The target was a peptidase from Actinomycetota.

Target sequence: MIAITGAGEYLDTIRPYDKVLLDKLDQEPYVLSFPTAAGLESEERIQYWLNLADEHFDKLGVQHKSIKALNVTDYDKPETIAEIEKANFIYFSGGNPNHLYETLSNSLALEKILAIHNNGGILAGCSAGAMIMGEKMNKGKGFGFFKNSMVLPHWNEVLYKAILTSSKQIHKSKYKILGLEMNTYLVLNGDKLEIIGDQQVHIMHKKDEQSFKNGDILELSVLDF

Starting binder sequence: MKERLRQQLQFILWMFGGEDDFEAKLRKALRAAVRQFREAAGELEPDEEENERLTDRGAALVFEQFRRYAGKSESLQNEKAAEAVADALEERFR

Every complex here was modelled, and every binding outcome was predicted rather than measured.

## Design 1: position 3

The first replacement was E to M at position 3, in the binder's first helix. The glutamate had formed a salt bridge with target R45 and rested against Y48. The verdict on predicted affinity was down. Methionine still touched both residues but could not pair with the arginine's charge, which probably explained the loss, even though binder E83 picked up a bridge to it.

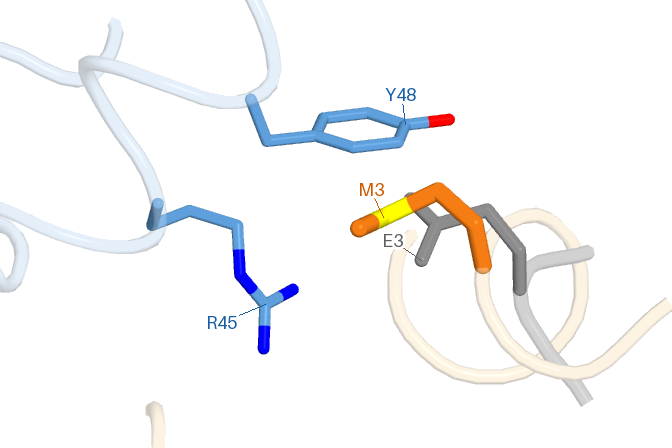
E to M at position 3, with the old side chain gray, the new one orange, and target R45 and Y48 blue. In every panel, a dashed line is a polar contact in that particular model; the discussion ignores those that don't recur across predictions.

## Design 2: positions 14 and 16

Next came W to L at position 14 and F to Q at position 16, both in helix 1. The tryptophan had touched target P97, N98, M131, N138 and K139, and the phenylalanine Y160, I163 and S167. For binding to the target, the pair was predicted to be detrimental. Leucine reached only target N96, and glutamine only I163. Lost aromatic packing was a plausible cause, though neither replacement was tested alone.

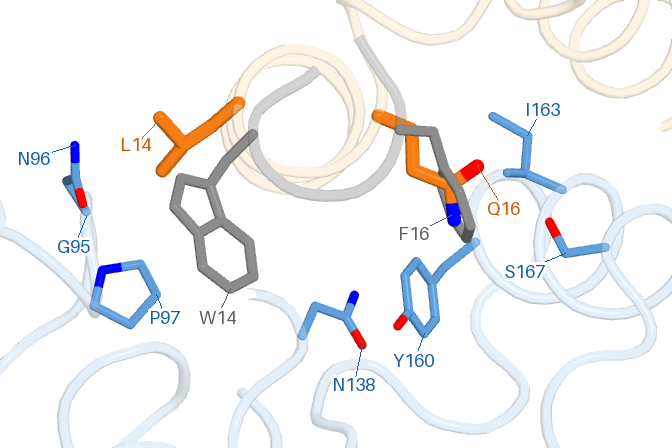
W to L at position 14 and F to Q at position 16, near target N96, P97, Y160 and I163.

## Design 3: positions 11 and 32

This design combined F to R at position 11 with A to E at position 32. The phenylalanine, in helix 1, had nestled among target M131, P153, H154 and Y160, while the alanine, in helix 2, grazed A162. With both introduced, predicted affinity fell sharply. The binder could no longer be placed reliably. A charge in that largely nonpolar pocket was the likeliest cause, although the glutamate may have contributed.

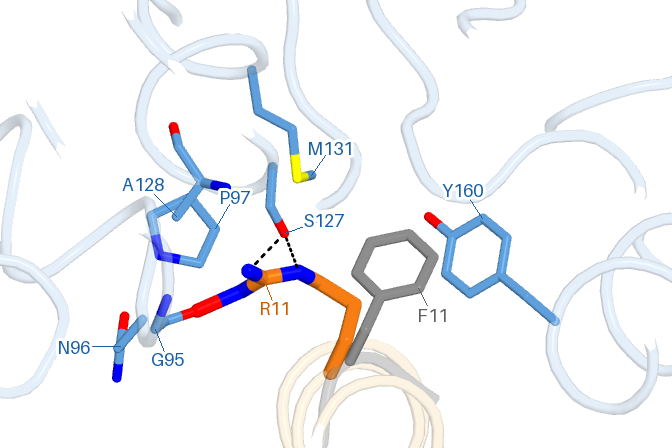
F to R at position 11, near target P97, M131 and Y160.

## Design 4: positions 4 and 7

In helix 1, R to K at position 4 accompanied Q to I at position 7. The old residues had touched target M182 and W49, respectively. The affinity prediction pointed down. Both contacts survived, so they offered little explanation, though farther along, binder W14 lost its packing against target N138, and binder M15 against target L152.

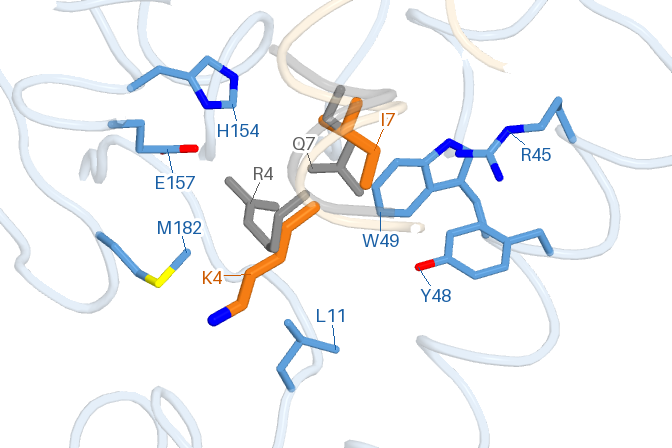
R to K at position 4 and Q to I at position 7, near target W49, E157 and M182.

## Design 5: position 4

Then came R to L at position 4 alone, again replacing the arginine beside target M182. For binding, this was predicted to be neutral, and it was not kept. Leucine preserved the contact, suggesting that a positive charge was dispensable here. That cast some suspicion on the previous design's isoleucine.

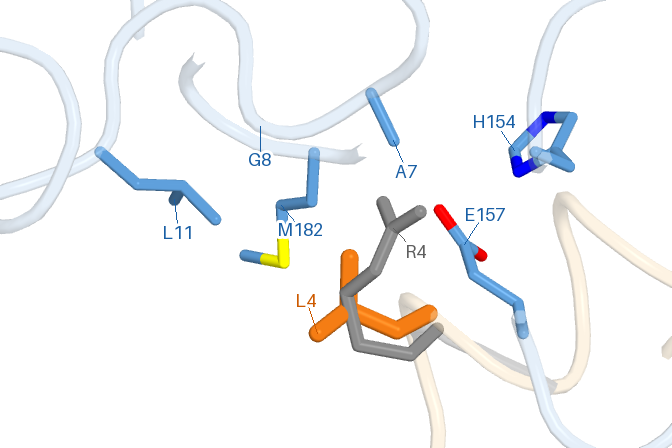
R to L at position 4, near target H154, E157 and M182.

## Design 6: position 86

A to L at position 86 changed a helix 4 residue that had no lasting contact with the target. With leucine introduced, predicted affinity held steady. The larger side chain found no stable partner either, presumably because it lay outside the interface.

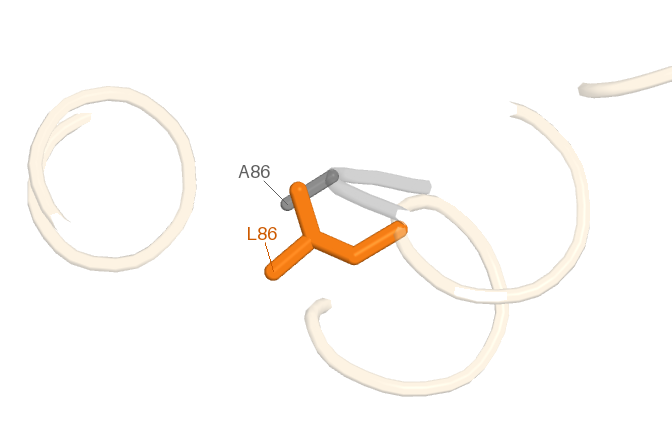
A to L at position 86, with no target residue near enough to draw.

## Design 7: position 14

W to T at position 14 removed the ring that had spread over target P97, M131 and their neighbours and hydrogen-bonded to N98. The affinity prediction came back flat. Threonine touched only target N96, but binder M15 now leaned on target P97 and M131, perhaps compensating. For all its contacts, the tryptophan appeared replaceable, so its absence alone was unlikely to explain design 2.

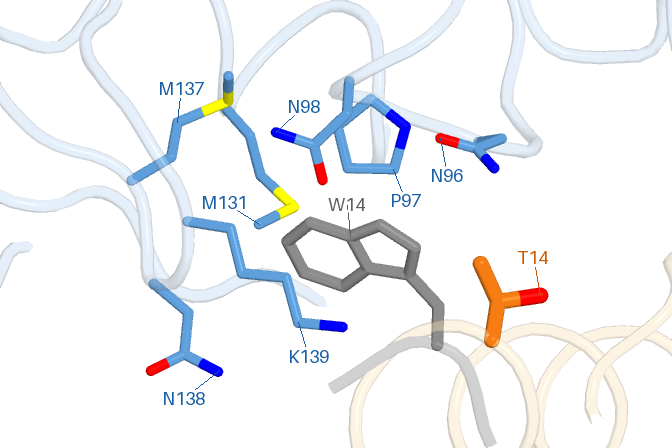
W to T at position 14, near target N96, P97, N98 and M131.

## Design 8: positions 7 and 10

Q to E at position 7 and Q to E at position 10 added two acids to helix 1. The first glutamine had touched target W49, and the second had hydrogen-bonded to E41. For predicted binding, the combination was detrimental. Binder E7 sat near target E9, and binder E10 near target E41, with the hydrogen bond gone. Repulsion probably played a part, though each acid's share was unknown.

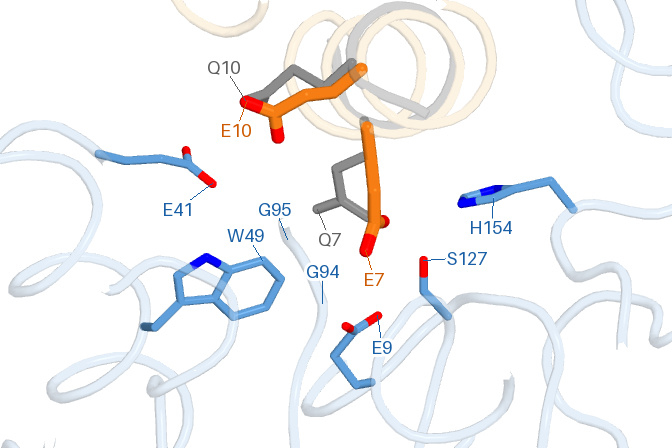
Q to E at positions 7 and 10, near target E9, E41 and W49.

## Design 9: position 6

Still on the starting binder, R to Y at position 6 replaced a helix 1 arginine that had lain against another positive residue, target R45. With tyrosine introduced, predicted affinity rose, and this design became the running best. The tyrosine packed against target R45 and hydrogen-bonded to E41. The gain likely came from relieving repulsion while giving the target's arginine an aromatic surface to rest on.

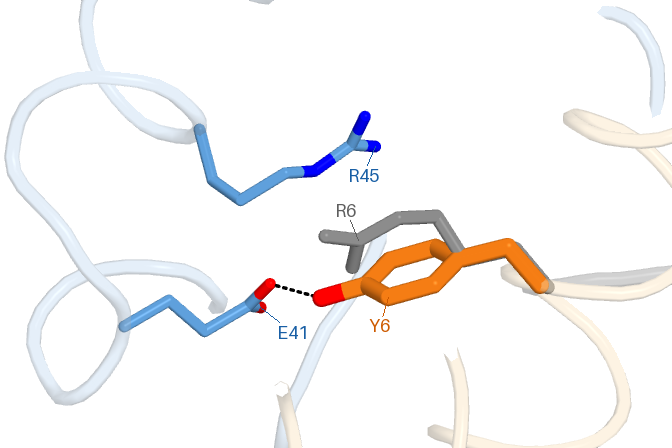
R to Y at position 6, beside target E41 and R45.

## Design 10: positions 7 and 16

Onto that design went Q to E at position 7 and F to Y at position 16. Here the glutamine had touched target W49, and the phenylalanine I163. The call on predicted affinity was strongly up, and both replacements entered the running best.

Binder Y16 now met target S166, while binder E7 met target H154, despite lying near the target's acidic E9. A hydroxyl-bearing ring may have suited the serine-lined patch. Since the same glutamate had appeared in the unfavorable design 8, tyrosine was a tempting explanation, but no design isolated it.

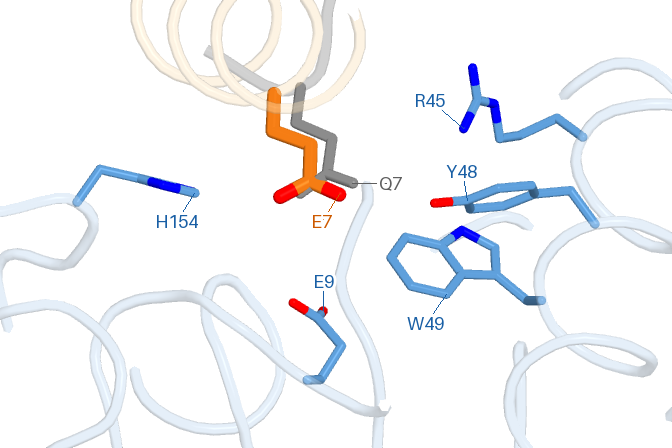
Q to E at position 7, near target E9, W49 and H154.

## Design 11: position 74

E to L at position 74 altered a helix 4 glutamate that had only brushed target N96 and K139. For binding, this was predicted to be highly detrimental. Leucine made no persistent contact, the binder shifted, and its W14 lost packing against target M131 and N138. Attraction to the target's lysine may have mattered, but such faint contacts hardly explained so large a loss.

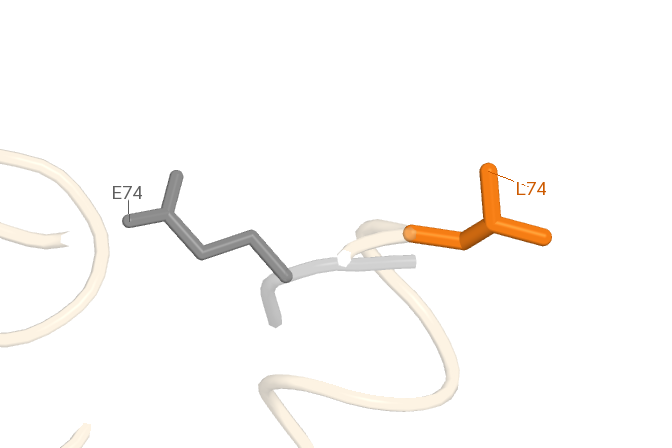
E to L at position 74, with the old binder overlaid on the new pose and no target residue near enough to draw.

## Design 12: position 76

Nearby, L to K at position 76 replaced a leucine that had rested on target E41 and S42. With lysine introduced, predicted affinity fell steeply. Rather than pairing with the target's glutamate, lysine merely skimmed S42. The binder moved, and its W14 lost packing with target P97 and a hydrogen bond to N98. The leucine's nonpolar bulk had probably helped seat helix 4.

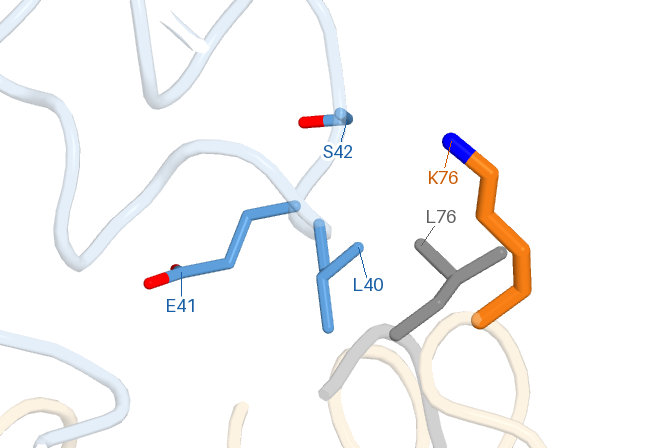
L to K at position 76, near target L40, E41 and S42.

## Design 13: positions 6 and 75

Y to I at position 6 was paired with S to L at position 75. The tyrosine had engaged target E41 and R45, while the serine, in helix 4, had touched L40 and hydrogen-bonded to N96. Predicted affinity registered far down. Isoleucine scarcely reached target R45, leucine retained only L40, and both hydrogen bonds disappeared. Either site could have been responsible.

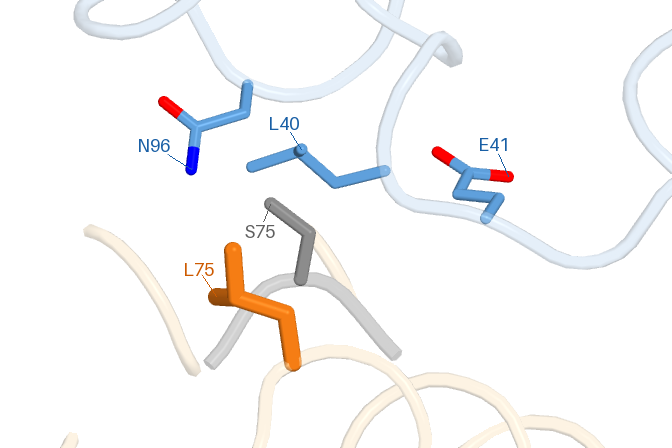
S to L at position 75, near target L40, E41 and N96.

## Design 14: position 75

S to L at position 75 then appeared alone, removing the same serine from beside target L40 and N96. For predicted binding, it was severely detrimental even with binder Y6 intact. Leucine still touched target L40, but the hydrogen bond to N96 vanished and the binder shifted. This spot seemed to need a small polar side chain.

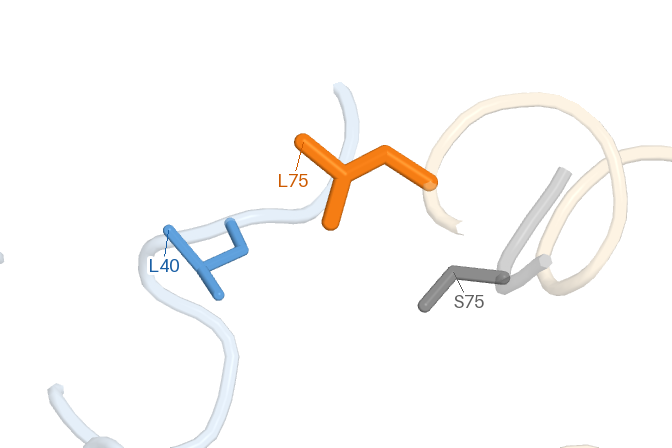
S to L at position 75 beside target L40, with the old binder overlaid on the new pose.

## Design 15: position 25

In helix 2, K to Y at position 25 replaced a lysine that had touched target S166. With tyrosine introduced, predicted affinity rose, and this became the running best. The new side chain lay against target I163 and S167, hydrogen-bonding to Q169 and to the backbone of S166 and K168. Its combination of a broad ring and a polar tip probably suited this mixed surface.

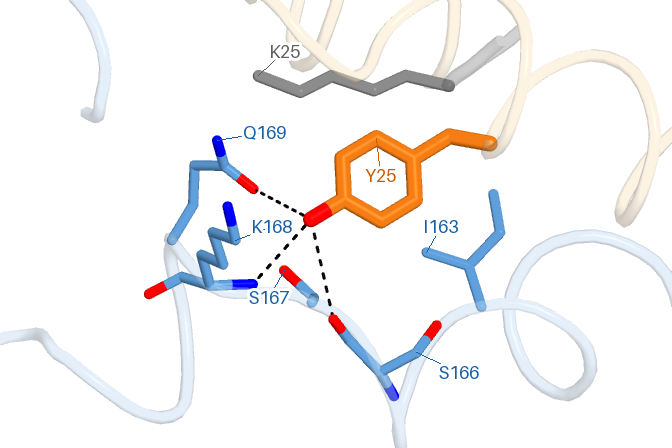
K to Y at position 25, near target I163, S166, S167, K168 and Q169.

## Design 16: positions 9 and 11

Back in helix 1 came L to Y at position 9 and F to L at position 11. The old leucine had grazed target L159, and the phenylalanine had occupied the pocket of M131, P153, H154 and Y160. The affinity prediction swung sharply down. Binder Y9 settled against target L159, but binder L11 fell short of target M131. Together with design 3, this suggested that the pocket preferred an aromatic ring, although both designs carried a second replacement.

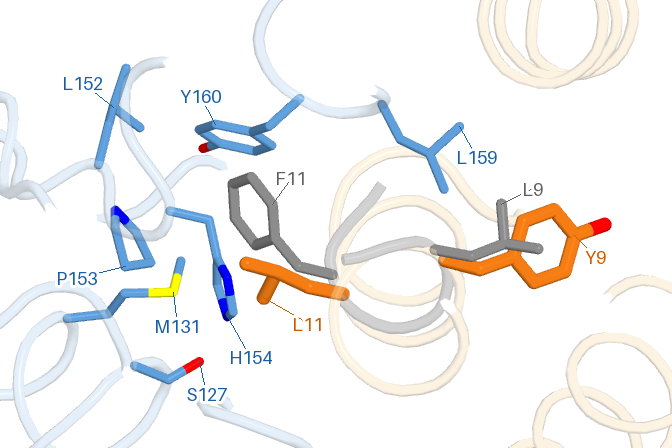
L to Y at position 9 and F to L at position 11, near target M131, P153, L159 and Y160.

## Design 17: position 79

E to Y at position 79 changed a helix 4 glutamate that had touched target S42, R45 and the like-charged E41. It had also hydrogen-bonded to that serine's side chain and backbone. For binding, the replacement was predicted to be strongly detrimental. Tyrosine kept only the E41 contact and the backbone bond, and binder E3 lost its salt bridge to target R45. The glutamate's polar network apparently outweighed any repulsion.

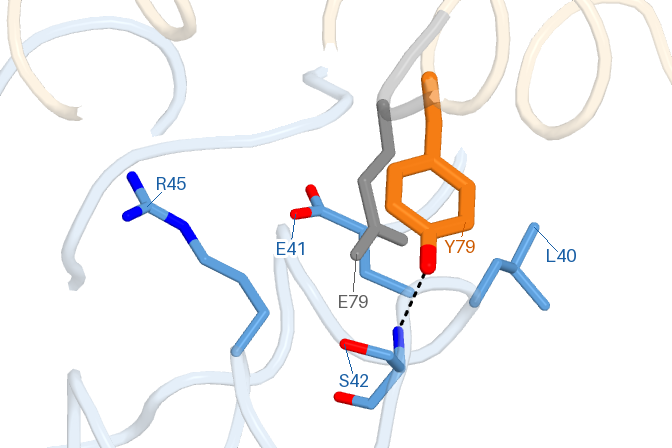
E to Y at position 79, near target E41, S42 and R45.

## Design 18: positions 5 and 6

L to I at position 5 came with Y to F at position 6, in helix 1. The leucine had touched target L159, and the tyrosine had rested on R45 while hydrogen-bonding to E41. With both introduced, predicted affinity held steady, and the running best stood. The packing survived without the hydrogen bond, suggesting that design 9 owed more to the ring, or to removing the charge, than to the hydroxyl.

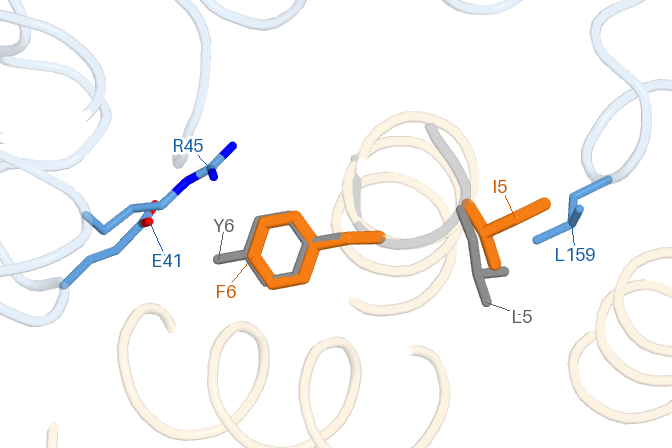
L to I at position 5 and Y to F at position 6, near target E41, R45 and L159.

## What the predictions favored

The overall best was design 15, predicted to bind far better than the start. It carried R to Y at position 6, Q to E at position 7, F to Y at position 16 and K to Y at position 25.

Final binder sequence: MKERLYEQLQFILWMYGGEDDFEAYLRKALRAAVRQFREAAGELEPDEEENERLTDRGAALVFEQFRRYAGKSESLQNEKAAEAVADALEERFR

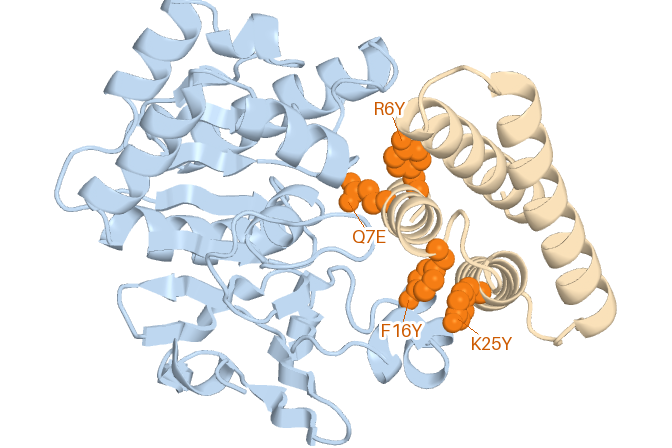
The final complex, with the target pale blue, the binder pale orange, and side chains that differ from the start as orange spheres.

Helix 1 carried much of this confidently modelled interface. There the predictions favored an acid at binder position 3 and an uncharged aromatic at 6, both facing target R45, and apparently phenylalanine at 11, in the pocket by target M131 and Y160. Along the target's stretch from I163 to Q169, they favored tyrosine at binder position 25. Tyrosine at 16 met the same stretch, though its benefit was seen only together with glutamate at 7.

In helix 4, the predictions favored keeping an acid at 74, near target K139, a small hydrogen-bonding residue at 75, a nonpolar one at 76 and glutamate at 79. Each replacement tried at those positions cost heavily, whereas leucine at 4, threonine at 14 and leucine at 86 were tolerated.

The choices to avoid, as far as these predictions went, were a positive charge against target R45, added bulk at binder positions 75 and 79, and, less certainly, an acid at 10 or a charged or smaller side chain at 11.